Reading a nanobody's interface with a GNAT acetyltransferase

The target is an acetyltransferase (GNAT) family protein from Actinomadura madurae, with this sequence: MSPASPHFCFVADADGGPVGFVTGMVGPIGLFENRAGRIEDLFVLPAHRRRGLATELVDAAVAELGRRGVVVYNVEVPHDWRAGLAFWRRRRHWKQDAVVFSRYD

The binder is a nanobody (VHH) that starts from this sequence: QVQLQESGGGLVQPGGSLRLSCAASGTIIGDNPMGWYRQAPGKERELVASIYNPNVKIYAESVEGRFTISRDNVKNTLYLQMNSLKPEDTAMYYCRDLEYDSWGQGTQVTVSS

Co-folded model of the target and the binder:
């Protein structure tokens, strides 16, 4: 029996095919040394936005993270992505809590 | 009080198909969010597929394209059509009504040569 992957992906299907997805993982993440879960990608095709799909994908990811026993749930939102920031800021139970600085070589 | 009863599990060879059924009683499942979960030995229960309204279905990536969730409101029954089955699909499969957080008893699916 293989160990469970720390990653997951859920796909939303509509109109006969995939129209969105969410990915995430569990692991030790930065300042959150307790078991932490992270939603990494969330995407819905433009033609299918405003139908609540992003909310449903997030709900699936949160349920999966909960099933895996995480005690903290994270998402990183690019600071210049206004629609993403608006989406996450209106969600109950989520608070803007930290800033990430990146270095690329 | 919602009662859910799964059926349709069994032993099947890799590449085969099964259709799971989840009969609901005590309420009409209607447009309630519903889902199929599975638990393999030694693992936690995981979401396989869910249906949130008539046109929106969410699948775990590992089953997308192979499994189809659906429901029949006349029969008050949720279905999971499972095609192209693989050994890693072996698990106990559970039906859940997410509105009431109710679970069925489970049906075993075993995929082996």
């Amino acid at each position: 029996m293989s160990p469970a992957s720390p990653h997951f992906c859920f796909v939303a299907d509509a109109d006969g095919g995939p129209v969105g997805f969410v990915t995430g993982m569990v692991g030790p993440i930065g300042l959150f040394e307790n078991r932490a879960g992270r939603i990494e990608d969330l995407f819905v095709l433009p033609a299918h936005r405003r139908r609540g799909l992003a909310t449903e994908l997030v709900d699936a990811a949160v349920a999966e993270l909960g099933r895996r026993g995480v005690v903290v749930y994270n998402v990183e939102v690019p600071h210049d992505w206004r629609a993403g920031l608006a989406f996450w800021r209106r969600r109950r139970h989520w608070k803007q809590d930290a800033v990430v600085f990146s270095r690329y070589d | 009080q919602v009662q859910l009863q799964e059926s349709g599990g069994g032993l099947v060879q890799p590449g085969g198909s099964l259709r799971l059924s989840c009969a609901a009683s005590g309420t009409i499942i209607g447009d309630n969010p519903m889902g199929w979960y599975r638990q393999a030995p030694g693992k936690e229960r995981e979401l396989v597929a869910s249906i949130y309204n008539p046109n929106v279905k969410i699948y775990a990536e590992s089953v997308e394209g192979r499994f189809t969730i659906s429901r029949d409101n006349v029969k008050n029954t949720l279905y999971l059509q499972m095609n192209s089955l693989k050994p890693e699909d072996t698990a106990m499969y559970y039906c859940r009504d997410l509105e009431y957080d109710s679970w069925g008893q489970g049906t075993q699916v075993t995929v082996s040569s």

The site lies where target strands meet a helix. The nanobody runs alongside one strand, with backbone hydrogen bonds from its Lys57, Tyr59 and Glu61 to target Asp13, Val11 and Cys9, respectively. In the binder's CDR2 loop, Ile58 sits among target Phe10, Ala12, Glu56 and Leu57, while Val56 meets target Leu53 and Tyr52 rests against target Glu56. The binder's framework also touches target Phe10 and Arg67.

None of these binders has been made or tested, so structures and outcomes alike are computed. Residues are numbered sequentially along each chain, not by an antibody scheme. Every mutation is in the binder, and each variant is compared with its parent, the best design so far.

Does p.Tyr59Met, in CDR2, hurt binding?

Prediction: Yes, it hurts. In the parent, Tyr59 pairs its backbone with target Val11 and lies against target Asp13. With methionine, the binder has no reliable placement on the target. A flexible chain may be a poor substitute for a flat, rigid ring.

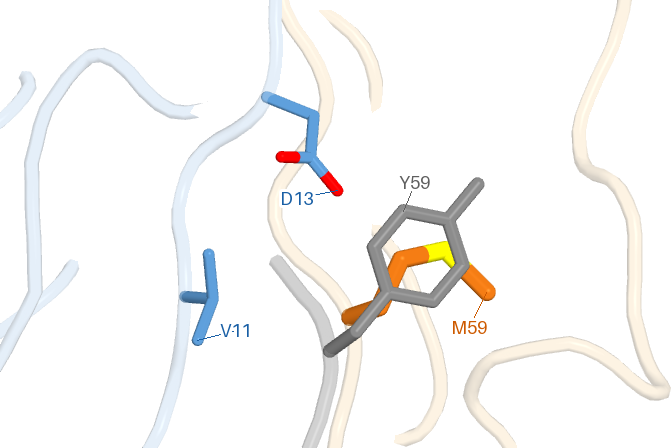
The mutation p.Tyr59Met beside target Val11 and Asp13, with the old side chain gray, the new one orange and target residues blue. The close-ups each come from a single predicted structure, whose polar contacts are dashed; only those that persist from model to model count as bonds in the text.

Would p.Tyr59Pro be a step backward for this binder?

Prediction: Yes, binding worsens, and the binder's position becomes uncertain. Proline restricts the backbone and lacks an amide hydrogen, so it plausibly disturbs the pairing with target Val11 as well as removing the aromatic ring beside target Asp13.

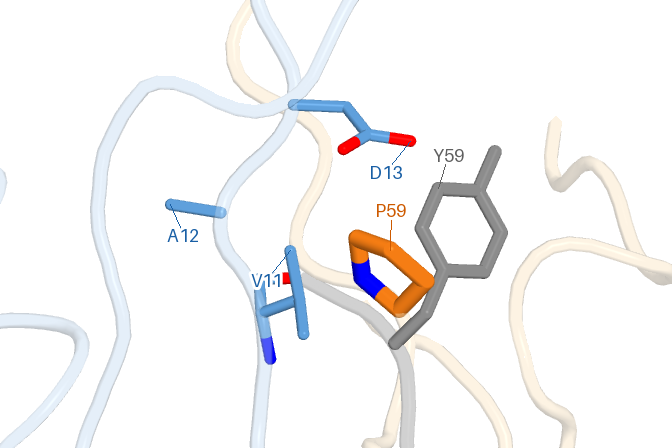
The p.Tyr59Pro variant laid onto the parent's pose, with target Val11, Ala12 and Asp13.

Good or bad for binding: p.Ile58Ser with p.Tyr59Arg?

Prediction: Bad. No dependable complex emerges. Small, polar serine is unlikely to fill the space that binder Ile58 occupies by target Phe10, Ala12 and Leu57. Arginine could in principle attract target Asp13, but it costs the tyrosine ring. The loss cannot be assigned to either mutation alone.

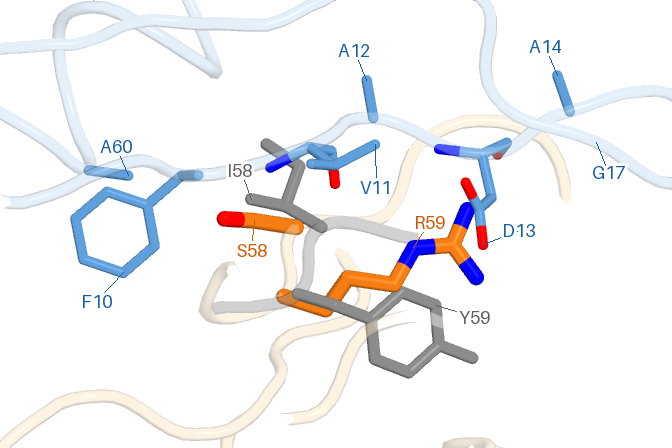
The p.Ile58Ser and p.Tyr59Arg variant laid onto the parent's pose, near target Phe10, Val11, Ala12 and Asp13.

If p.Tyr52Phe were adopted in CDR2, would it be worth keeping?

Prediction: No, binding declines with it. The ring that rests against target Glu56 loses only its hydroxyl, yet the binder can no longer be placed with confidence. The parent shows no hydrogen bond from that hydroxyl to the target, so the contacts leave this result unexplained.

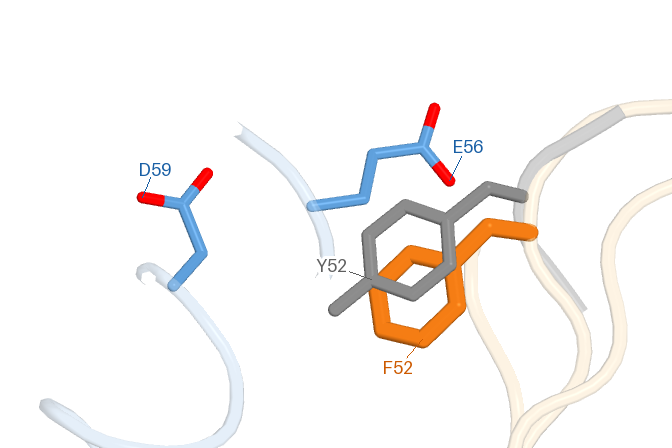
The mutation p.Tyr52Phe with target Glu56 and Asp59.

May I ask whether p.Val56Leu with p.Ile58Met is bad news for binding?

Prediction: Yes, it is bad news. Both CDR2 positions stay hydrophobic, but the model loses its clear picture of the complex. In the parent, Val56 touches target Leu53 and Ile58 nestles by target Phe10 and Leu57. Shape may matter at one or both, since each gives up a strand-favoring, beta-branched residue.

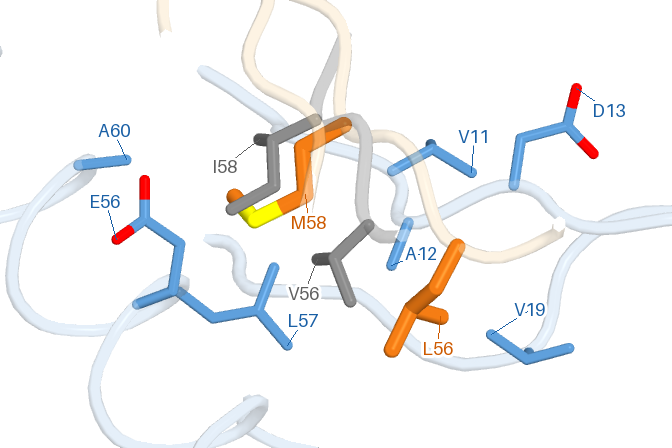
The mutations p.Val56Leu and p.Ile58Met near target Ala12, Val19, Glu56 and Leu57.

Does p.Tyr52Leu hurt the binding of this parent?

Prediction: Yes, it hurts. A shorter, branched side chain replaces the ring against target Glu56, and no trustworthy arrangement results. One reading is that this parent's interface has too little support elsewhere to tolerate the change.

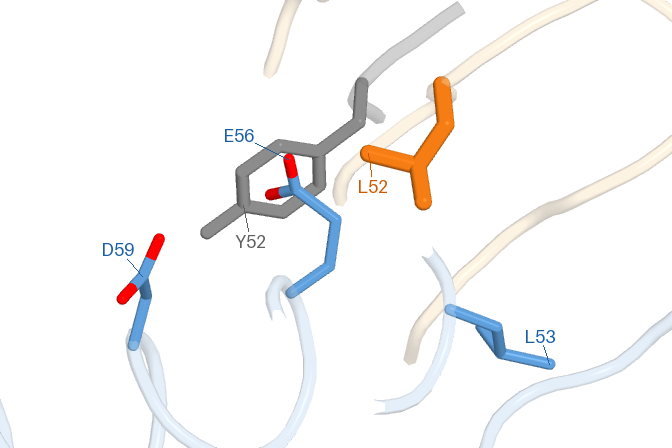
The mutation p.Tyr52Leu with target Leu53, Glu56 and Asp59.

Would p.Tyr59Asn set the binder back?

Prediction: Yes, binding worsens, leaving the binding mode unresolved. Asparagine can form hydrogen bonds, but it offers target Asp13 less surface than tyrosine does. It is also less at home in a strand, which may weaken the pairing with target Val11.

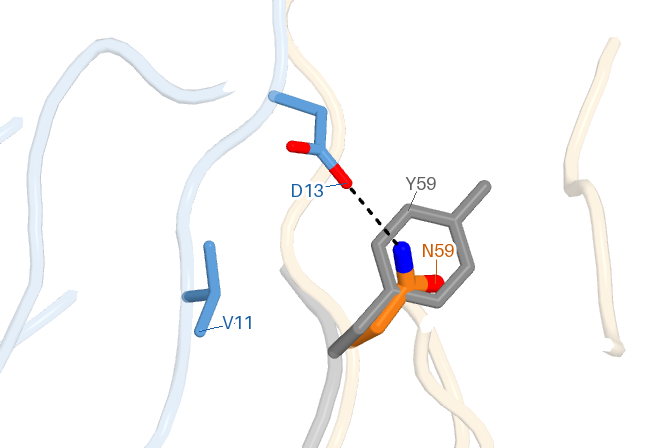
The mutation p.Tyr59Asn beside target Val11 and Asp13.

Good or bad for binding: p.Tyr59Ile?

Prediction: Bad. Isoleucine favors strands and could in principle keep the backbone bond to target Val11, yet the binder finds no convincing position. Strand preference alone apparently cannot replace the tyrosine lying against target Asp13.

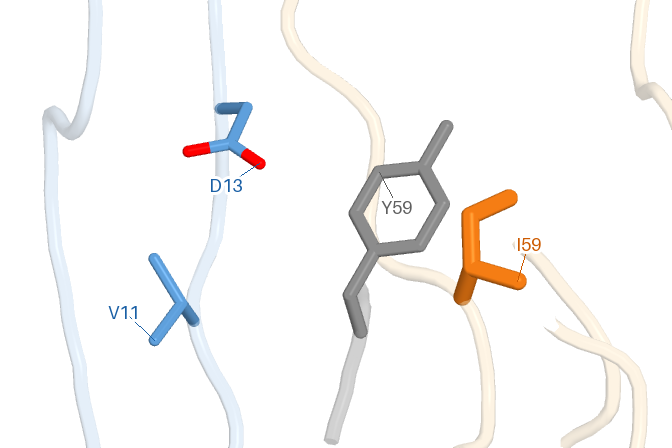
The mutation p.Tyr59Ile beside target Val11 and Asp13.

Would p.Asn55Lys, in CDR2, be worth keeping for binding purposes?

Prediction: Not especially; binding barely changes, and the parent stays. Binder Asn55 only grazes target Asp13, Ala14 and Arg51. Lysine still brushes the first two but forms no salt bridge, and binder Ile58 loses its contact with target Glu56. This position seems too peripheral for the added charge to help.

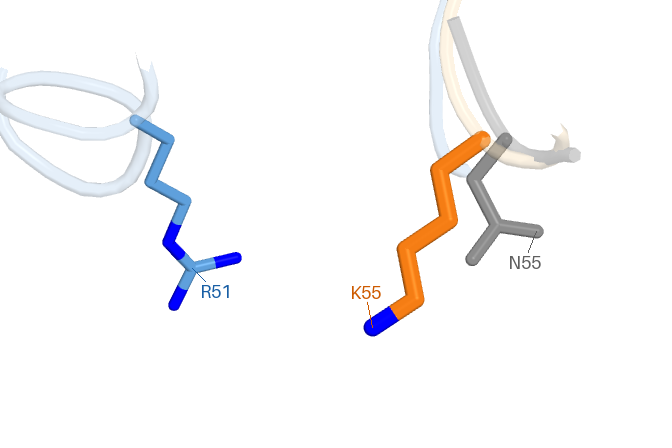
The mutation p.Asn55Lys with target Arg51.

Is p.Lys57Tyr together with p.Ile58Trp bad news for binding?

Prediction: Yes, it is bad news, and the complex becomes ill defined. Binder Lys57 bonds to target Asp13 through its backbone, which a new ring would not obviously improve. Tryptophan may be too bulky for isoleucine's place by target Phe10 and Leu57, although the two effects cannot be separated.

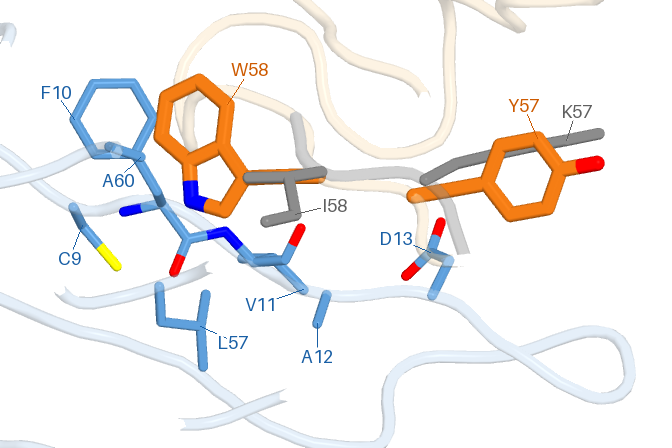
The p.Lys57Tyr and p.Ile58Trp variant laid onto the parent's pose, near target Phe10, Ala12, Asp13 and Leu57.

Does p.Tyr59Leu hurt binding?

Prediction: Yes, it hurts. The contacts with target Val11 and Asp13 give way to an uncertain placement. Like methionine and isoleucine, leucine suggests that being hydrophobic is not enough at this position.

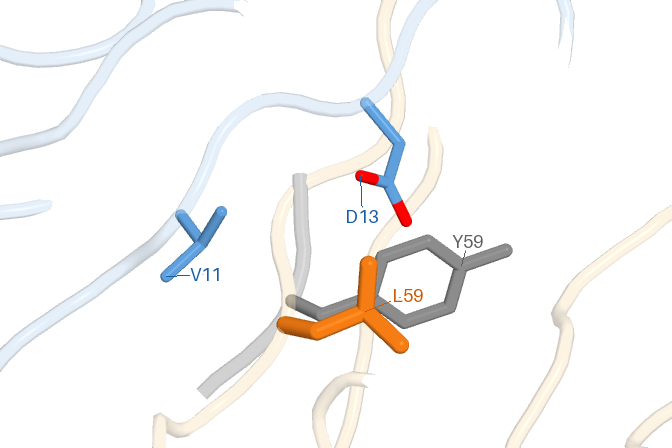
The mutation p.Tyr59Leu beside target Val11 and Asp13.

Would p.Asn32His combined with p.Tyr52Leu be a step backward?

Prediction: Yes, binding worsens, with no reliable complex to inspect. Binder Asn32, in CDR1, has no steady target contact in the parent, while Tyr52 leans on target Glu56. The leucine alone already sets this parent back, and histidine does not rescue it.

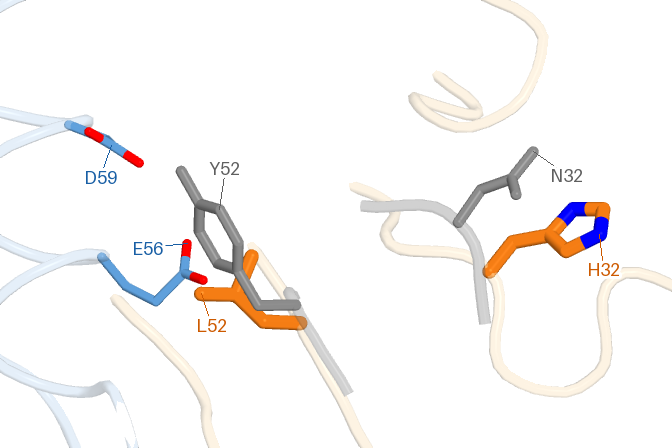
The mutations p.Asn32His and p.Tyr52Leu with target Glu56 and Asp59.

Good or bad for binding: p.Tyr52Phe with p.Lys57Leu?

Prediction: Bad. The binder's position is again in doubt. Phenylalanine opposite target Glu56 is already unfavorable alone. Leucine also removes a positive charge from the residue paired with acidic target Asp13, but whether that adds to the harm is unclear.

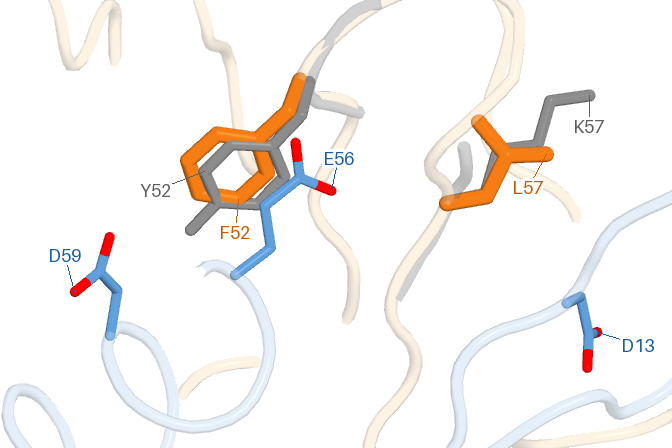
The p.Tyr52Phe and p.Lys57Leu variant laid onto the parent's pose, with target Asp13, Glu56 and Asp59.

If p.Tyr59Trp were adopted, would it be worth keeping?

Prediction: No, binding declines with it. Even another aromatic residue fails to give a dependable fit along target Val11 and Asp13. Taken together, the replacements suggest that this position relies on tyrosine's particular size and shape, and perhaps on its hydroxyl.

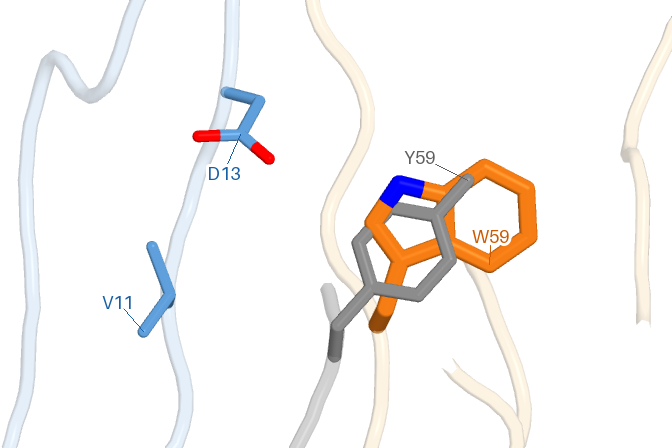
The mutation p.Tyr59Trp beside target Val11 and Asp13.

May I ask whether p.Pro54Asn with p.Val56Tyr, both in CDR2, is bad news for binding?

Prediction: No, it is good news, and this variant becomes the parent. Where valine meets only target Leu53, binder Tyr56 spreads across target Ala14, Val19, His48 and Leu53 and forms a hydrogen bond to that histidine. A ring with a polar tip seems well suited to a nonpolar patch with a hydrogen-bonding partner beside it. Binder Asn54 lightly brushes target Arg51, where proline has no steady contact, and may also relax the loop. The contacts point toward tyrosine, but the gain belongs to the pair.

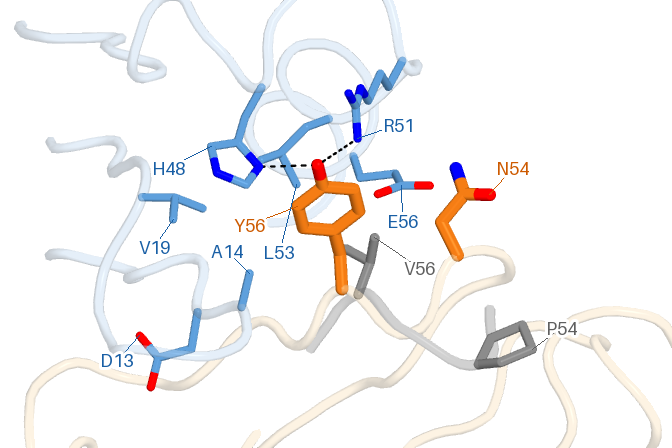
The mutations p.Pro54Asn and p.Val56Tyr near target Ala14, Val19, His48, Arg51 and Leu53.

Does p.Tyr52Phe together with p.Tyr56Trp hurt binding?

Prediction: Yes, it hurts badly, and no credible placement remains. Tryptophan lacks tyrosine's hydroxyl for bonding to target His48 and may crowd target Ala14 and Val19. Phenylalanine opposite target Glu56 is unfavorable in the starting design, so either mutation, or both, could be responsible.

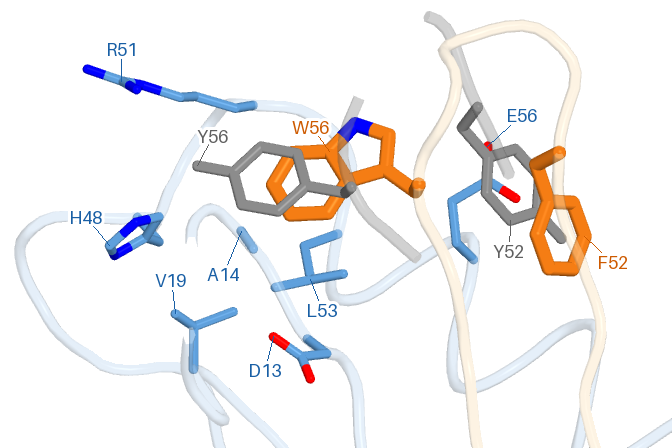
The mutations p.Tyr52Phe and p.Tyr56Trp near target Ala14, Val19, His48, Leu53 and Glu56.

Would p.Asn55Thr with p.Tyr56Leu be a step backward?

Prediction: Yes, binding worsens greatly, and the complex loses definition. Leucine has neither tyrosine's reach nor a group that can bond to target His48. Because binder Asn55 only skims target Asp13, losing Tyr56 is the likelier cause, though this variant does not isolate it.

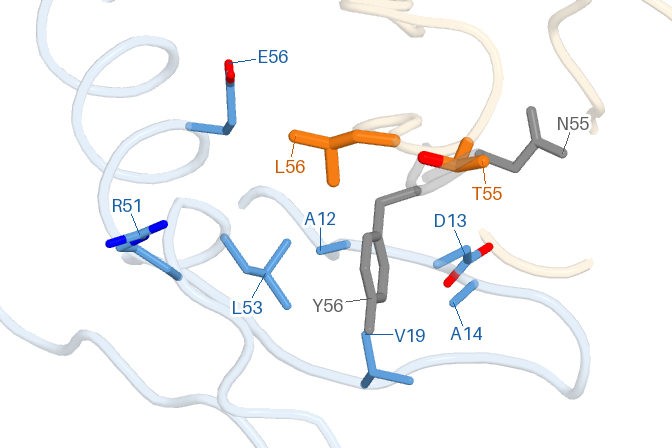
The mutations p.Asn55Thr and p.Tyr56Leu near target Asp13, Ala14, Val19 and Leu53.

Good or bad for binding: p.Tyr52Leu on the current parent?

Prediction: Good, and the mutation is carried forward. Leucine rests against target Glu56, as tyrosine does. The new contacts appear elsewhere: binder Glu46 forms a salt bridge with target Arg67, and binder Asn54 makes a hydrogen bond to the backbone of target Arg51.

The same mutation is predicted to harm the starting design. With binder Asn54 and Tyr56 present, the smaller side chain may let a better anchored nanobody settle slightly differently. A mutation's effect depends on the sequence around it.

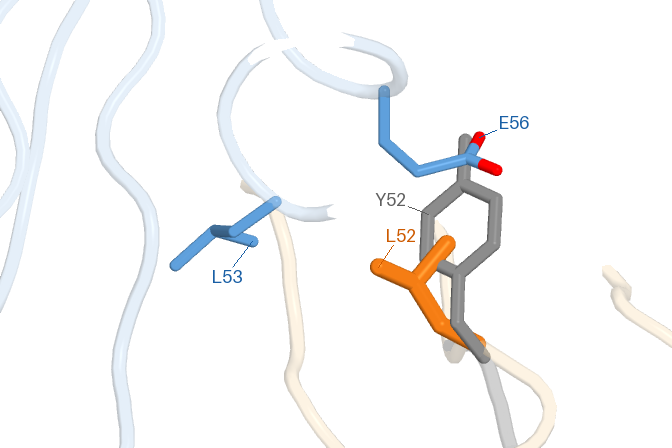
The mutation p.Tyr52Leu with target Leu53 and Glu56.

If p.Pro33Lys were adopted in CDR1, would it be worth keeping?

Prediction: Yes, binding improves with it, and it is kept. Proline makes no steady contact with the target, whereas lysine lies against target Glu56 and forms a salt bridge with it. The long, positive side chain probably helps by giving that acidic helix residue a partner of opposite charge.

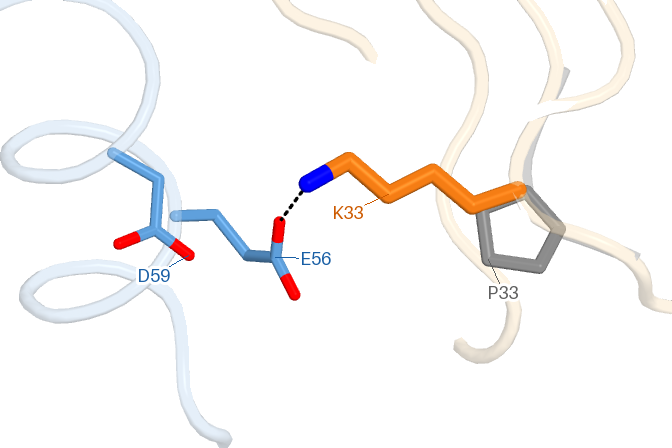
The mutation p.Pro33Lys with target Glu56 and Asp59.

The best design overall carries p.Pro33Lys, p.Tyr52Leu, p.Pro54Asn and p.Val56Tyr, and is predicted to bind far better than the starting nanobody. Its modelled interface is confident, and its sequence is: QVQLQESGGGLVQPGGSLRLSCAASGTIIGDNKMGWYRQAPGKERELVASILNNNYKIYAESVEGRFTISRDNVKNTLYLQMNSLKPEDTAMYYCRDLEYDSWGQGTQVTVSS

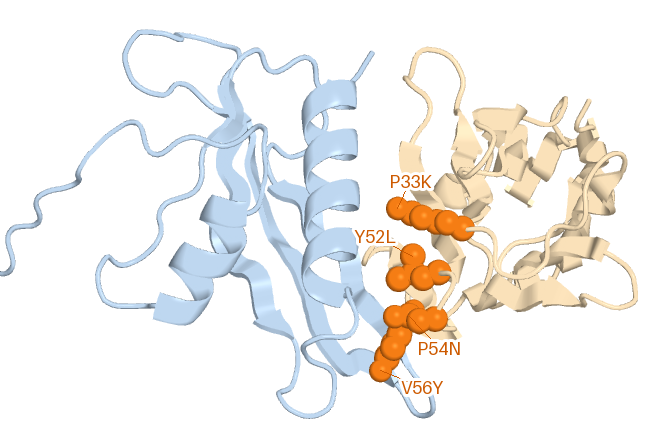
The whole final complex, with the target pale blue, the binder pale orange and side chains that differ from the start as orange spheres.

What does this target want from a binder? The predictions favor keeping the backbone pairing of binder Lys57, Tyr59 and Glu61 with the target strand from Cys9 to Asp13, with tyrosine preferred at position 59 over every replacement tried. Beside it, they favor a compact, branched hydrophobic residue, Ile58, which joins binder Leu47 and Ala60 around target Phe10.

Around that core, the favored design has a ring with a hydrogen-bonding tip, binder Tyr56, reaching target Val19, His48 and Leu53. Binder Asn54 accompanies it, although its bond to target Arg51 is not among the final contacts. Opposite charges meet along the helix, binder Lys33 with target Glu56 and binder Glu46 with target Arg67. Binder Glu64 remains close to the like-charged target Asp13, a pairing that no variant tests.

The predictions argue against replacing binder Tyr59, against phenylalanine at position 52, and against leucine there unless Asn54 and Tyr56 are in place. They also discourage serine, methionine or tryptophan at binder position 58 and leucine or tryptophan at 56, though that evidence comes only from paired mutations.